The starting design was a 63-residue minibinder that laid two helices against a largely helical face of its target, a Cds6 C-terminal domain-containing protein from Thiosulfativibrio zosterae.

Target sequence: MLSMKSSVSKEVADAMIASQTYRSNNACQKAELTFDFWRYAWMTKKVDLYLAQYAPDFASENMSHAAWKALRAERINAPKGYIWIGAENKTWSNNAKQYQVTFKQNYKSNLYQDTVIKTLVFEDIGGKCLITKELVISS

Starting binder: VKLSKLQRKVLREFFSDLREIIRVFIEDFSKTDDDEKREKLEKEFLEQVKLHVKFSLNFLKSQ

Computed backbone of the complex, before any changes:
Amino acid sequence: MLSMKSSVSKEVADAMIASQTYRSNNACQKAELTFDFWRYAWMTKKVDLYLAQYAPDFASENMSHAAWKALRAERINAPKGYIWIGAENKTWSNNAKQYQVTFKQNYKSNLYQDTVIKTLVFEDIGGKCLITKELVISS
Amino acid sequence: VKLSKLQRKVLREFFSDLREIIRVFIEDFSKTDDDEKREKLEKEFLEQVKLHVKFSLNFLKSQ
Repeated sequence: MLSMKSSVSKEVADAMIASQTYRSNNACQKAELTFDFWRYAWMTKKVDLYLAQYAPDFASENMSHAAWKALRAERINAPKGYIWIGAENKTWSNNAKQYQVTFKQNYKSNLYQDTVIKTLVFEDIGGKCLITKELVISS
Repeated sequence: VKLSKLQRKVLREFFSDLREIIRVFIEDFSKTDDDEKREKLEKEFLEQVKLHVKFSLNFLKSQ
């Protein structure tokens, strides 16, 4: 039995995800919205909303999508209270189908703090602007 | 136009999140006298509040 987030939390998360509906031919014209949802969801521990910002088959390194989702859920839930995510020196770039942002990420929770340089790559998948790569360089 | 029950639940979630962000800031700010640490906490807090407000506005606009 899951020590569960309430059903209200999932219903609300689904409504927030639905509010990302785009009206353009290229969903990543609004890639910054996906970035903002990603950061907000992480900070406030809305795991379903956080995972929804990634491509359906996304996984880091050599793990399956399912294993990656489980790991991220565990790590987001492990700290007590909310998480602080700062994003400094955001540099956006784009080409025909890909948008990306590189930024200095400041992470702080009750468990630890760190700073990394992160790049998120976004692609239009099925009319949604979704994260397809997450690249991290430790500072 | 009157907000739906679900729309009100979403907005309450945003307010609940904001309350927690404020609580944590006050706690962290009160634990230090260092001006440099306090200035960093203020900057982080303001950025997170701004993001939260942006989400509330985006939600309302999408309805």

On the binder's first helix, Val10 and Phe14 covered the target's Met16, while Asp17 reached the target's Tyr40, Lys46 and Tyr82. On the second, Leu51, His52 and Phe55 gathered around that same Tyr40, and Lys54 paired with the target's Asp36. All structures and effects described here were computed, and none was confirmed by experiment.

The first mutant carried D28W, at a first-helix aspartate that only grazed the target's Lys108. The result was a large predicted loss. The mutant could not be placed on the target with confidence, so no contacts explain it, though a bulky indole may be hard to fit at this edge.

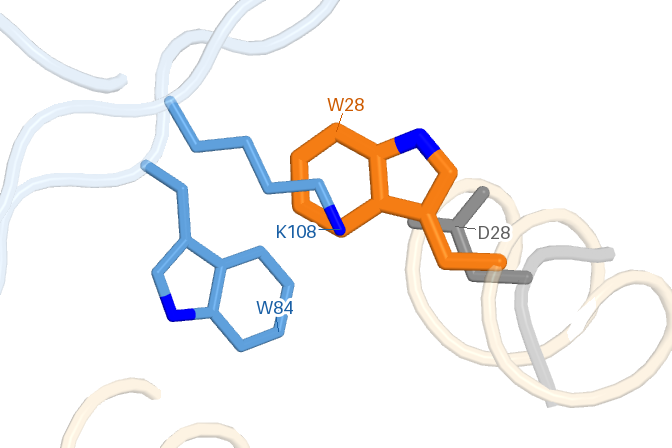
D28W near the target's Trp84 and Lys108, with the old side chain in gray, the new one in orange and target residues in blue. Each close-up shows one of several predicted models, with close polar atoms joined by dashes; the text goes by what most predictions agree on, which may be fewer bonds.

E47L replaced a second-helix glutamate that had no consistent contact with the target. This mutant was expected to be a much weaker binder. Its placement was also uncertain, leaving only the suggestion that the acid mattered more than its starting contacts showed.

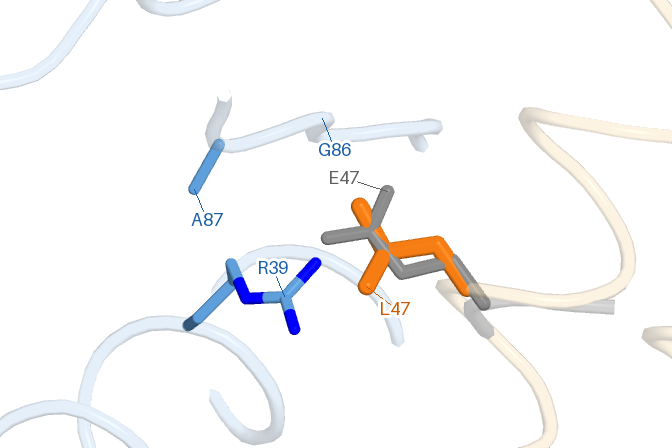
E47L, overlaid on the earlier design's pose, with the target's Arg39, Gly86 and Ala87.

H52T changed the second-helix histidine lying against the target's Tyr40. The modelled interaction got much stronger, and this mutant became the working design. Threonine still touched Tyr40, but the binder's Glu47 now met the target's Trp84, and its Phe55 gained a backbone hydrogen bond to the target's Gln20. The smaller side chain probably let the helix settle more comfortably.

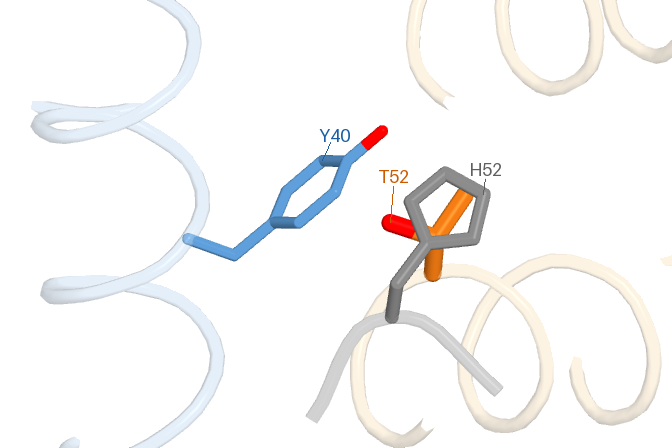
H52T beside the target's Tyr40.

E47K reversed the charge of binder Glu47, which in the working design formed a salt bridge with the target's Arg39 and leaned on Trp84. The mutant was predicted to bind far more weakly. Lysine found no lasting partner, and the binder's Glu44 lost its links to the target's Trp84 and Lys108. Replacing an attraction to arginine with a like charge was the likely cause.

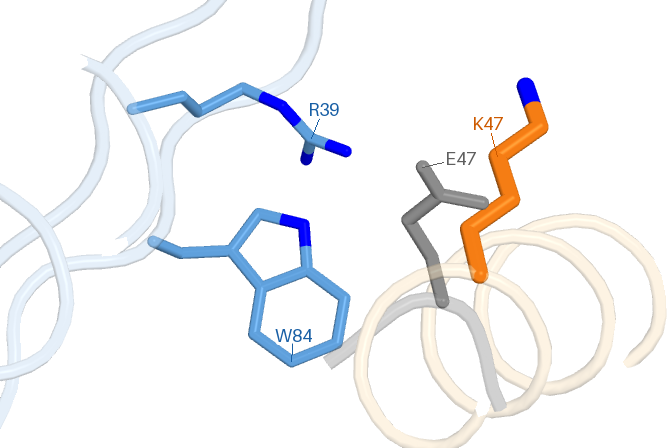
E47K with the target's Arg39 and Trp84.

S56T added a methyl group to a second-helix serine that made no regular target contact. A predicted loss followed. Threonine made none either, but the binder's Glu13 and Phe14 came away from the target's Met16. The effect was presumably indirect, perhaps through altered packing between the binder's helices.

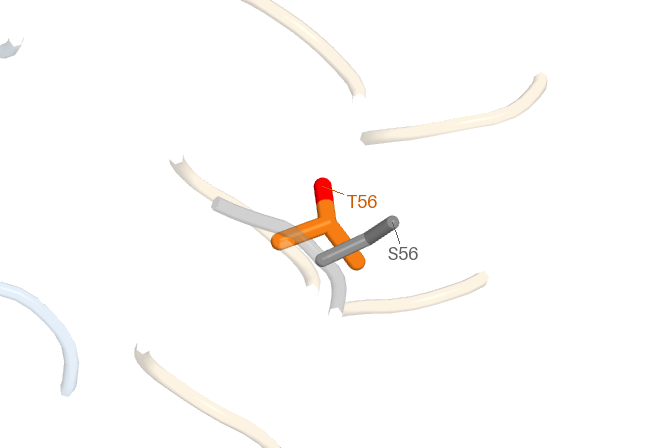
S56T, with no target residue near enough to draw.

In E20M, methionine took the place of a first-helix glutamate resting on the target's Tyr82. The modelled interaction got weaker. Methionine kept that contact, while the binder's Leu6 and Lys9 left the target's Val12 and its Glu44 lost a hydrogen bond to Trp84. The local contacts offered no clear explanation.

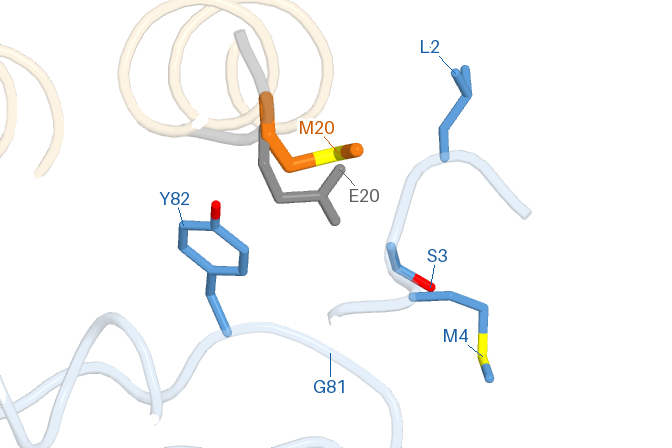
E20M with the target's Tyr82, Gly81 and Met4.

F55M altered the second-helix phenylalanine that touched the target's Gln20, Asp36, Phe37 and Tyr40. This mutant was predicted to bind more tightly and took over as the working design. Methionine gave up Gln20, including the backbone hydrogen bond, but held the rest, and the binder's Val10 and Leu51 picked up the target's Met16 and Arg39, respectively. A flexible hydrophobic chain may fit against these aromatic rings better than another rigid ring does.

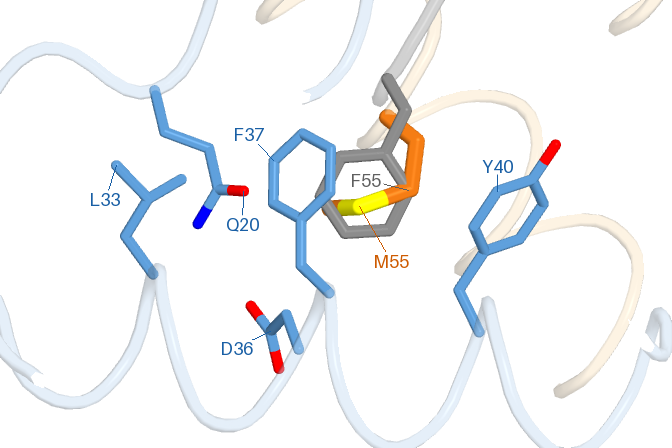
F55M among the target's Gln20, Leu33, Asp36, Phe37 and Tyr40.

F59V shrank a phenylalanine one turn further along, which lay on the target's Ser19. Predicted binding was essentially unchanged, so the replacement was not kept. Valine touched the target's Ala15 and Met16 instead, while the binder's Val10, Glu13 and Phe14 lost Met16. The gains and losses may have cancelled.

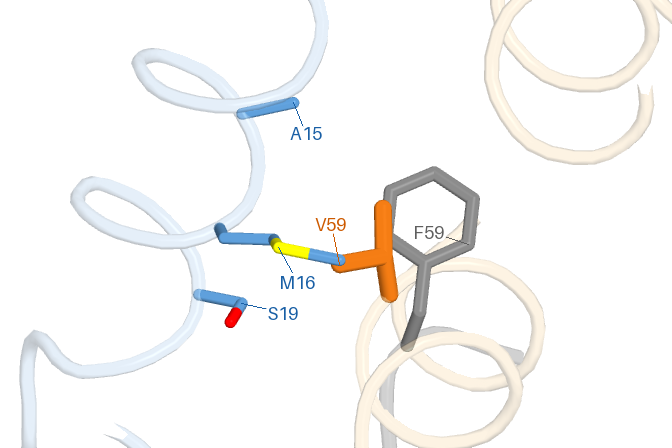
F59V with the target's Ala15, Met16 and Ser19.

E47H put histidine in place of the binder glutamate that still engaged the target's Arg39 and Trp84. The mutant was expected to be a weaker binder. Histidine held on to neither residue, and as a mostly neutral side chain it probably could not stand in for the salt bridge.

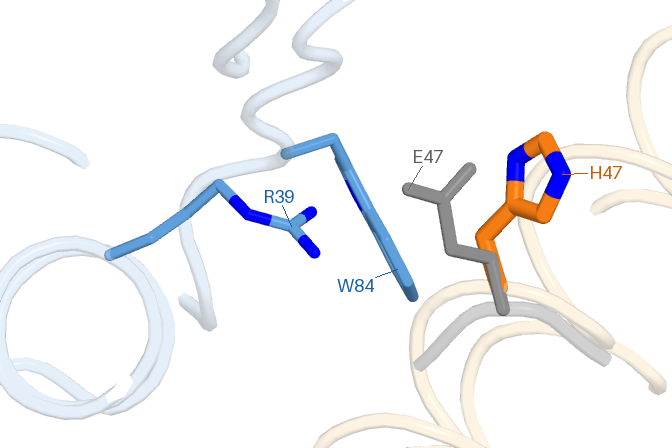
E47H with the target's Arg39 and Trp84.

K9E flipped the charge of a first-helix lysine paired with the target's Glu11. The modelled interaction stayed about level, and the working design kept its lysine. The new glutamate merely brushed the target's Val12. The original salt bridge apparently contributed little, as is common for ion pairs exposed to water.

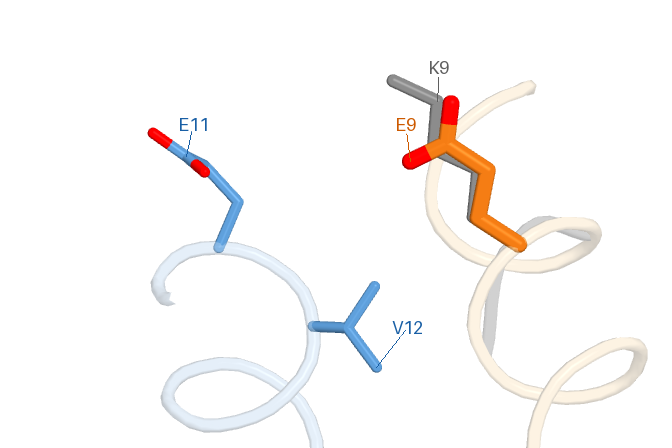
K9E near the target's Glu11 and Val12.

D17L replaced the first-helix aspartate that hydrogen-bonded to the target's Tyr40 and Tyr82, touched Thr44 and formed a salt bridge with Lys46. The predicted loss was large. Leucine made nonpolar contact with the tyrosines, Thr44 and Trp84, but the binder shifted, bringing its Glu44 near the like-charged Glu88 of the target. Leucine is similar in size to aspartate, so the missing charge and hydrogen bonds were probably what had fixed the helix in place.

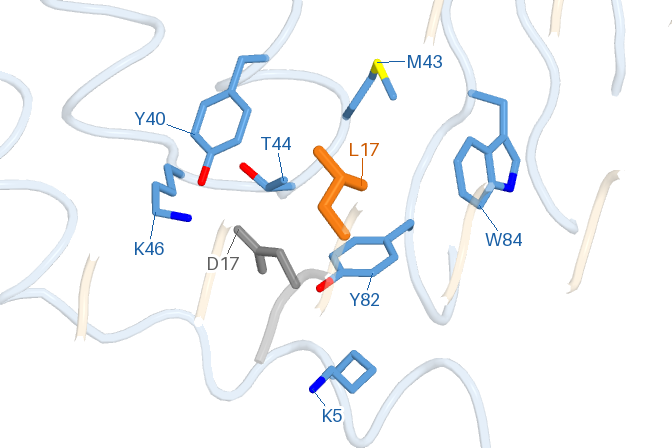
D17L among the target's Tyr40, Thr44, Lys46, Tyr82 and Trp84.

Q48E turned a second-helix amide lying on the target's Trp84 into an acid. There was no appreciable predicted change, and it was not carried forward. Glutamate stayed on Trp84 and also reached the target's Met43, suggesting that shape counted for more than charge here.

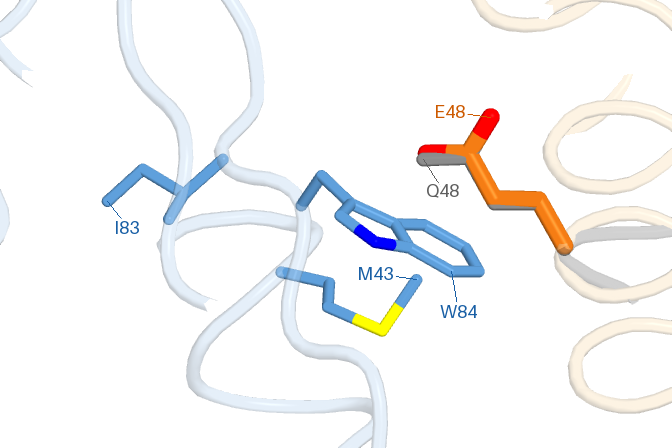
Q48E with the target's Met43, Ile83 and Trp84.

S62N lengthened a serine at the end of the second helix, next to the target's Ser19. The mutant was expected to bind about as well as the working design, which stayed as it was. Asparagine kept Ser19 and added a hydrogen bond to the target's Arg23. At a helix end, such a bond may do little more than replace one to water.

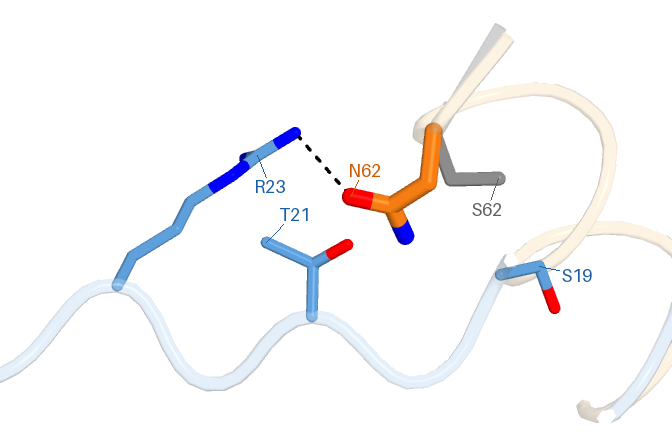
S62N with the target's Ser19, Thr21 and Arg23.

L6F enlarged a leucine early in the first helix, where it sat on the target's Glu11 and Ala15. Binding was predicted to be weaker. Phenylalanine made no consistent contact with the target, possibly because its ring could not settle onto the small patch that leucine had covered.

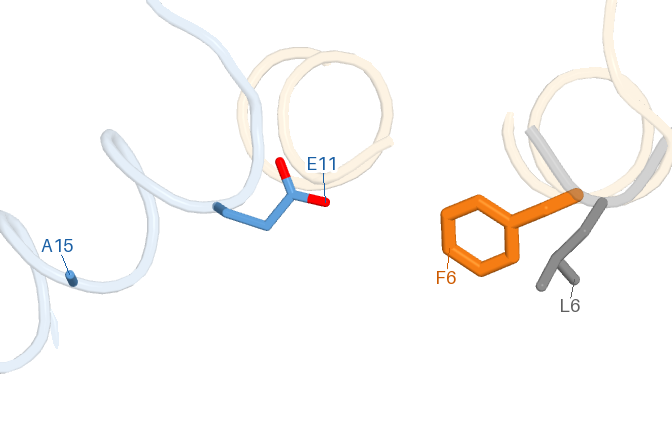
L6F near the target's Glu11 and Ala15.

F59M tried a flexible chain in place of the binder phenylalanine on the target's Ser19. Modelled binding hardly moved, and phenylalanine was retained. Methionine spanned the target's Ala15, Met16 and Ser19, but the binder's Val10 and Glu13 lost Met16. As with valine, contacts seemed to be redistributed without net benefit.

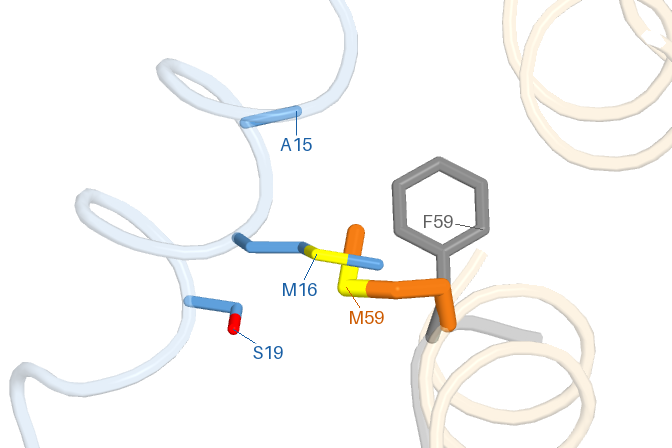
F59M with the target's Ala15, Met16 and Ser19.

E47Y placed an aromatic ring where binder Glu47 met the target's Arg39 and Trp84. This brought a predicted loss. Tyrosine lay against the target's Arg39 and Gly86, but the salt bridge and the Trp84 contact were gone. With leucine, lysine and histidine also falling short, negative charge looked like the feature that mattered.

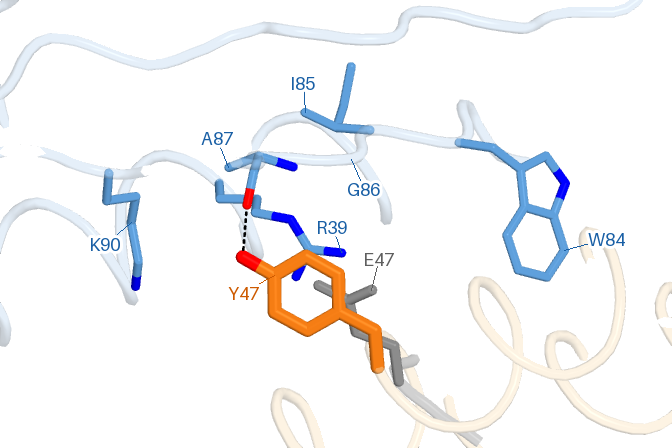
E47Y with the target's Arg39, Trp84 and Gly86.

The best design overall carried H52T and F55M. It had a confidently modelled interface and was expected to be a much stronger binder than the start.

Final binder: VKLSKLQRKVLREFFSDLREIIRVFIEDFSKTDDDEKREKLEKEFLEQVKLTVKMSLNFLKSQ

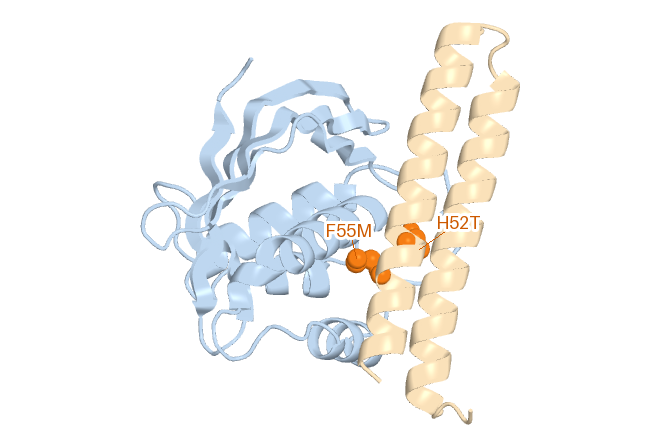
The final complex, with the target in pale blue, the binder in pale orange and the replaced side chains, Thr52 and Met55, as orange spheres.

For this target, the predictions favor a hydrophobic core around its Tyr40, Phe37 and Met16, flanked by well-placed acids. On the binder, that means aspartate at 17 for the target's Tyr40, Tyr82 and Lys46, and glutamate at 47 for its Arg39. Against Tyr40, they favor a compact threonine at 52 and a flexible methionine at 55 over the original rings. Binder Val10, Phe14 and Leu51 complete the core, though they were never varied.

Binder positions 9, 48, 59 and 62 tolerated the replacements tried, and extra contacts there brought no predicted gain. The predictions argue against removing the acids at 17 or 47, putting large aromatics at 6 or 28, or using methionine at 20 or threonine at 56.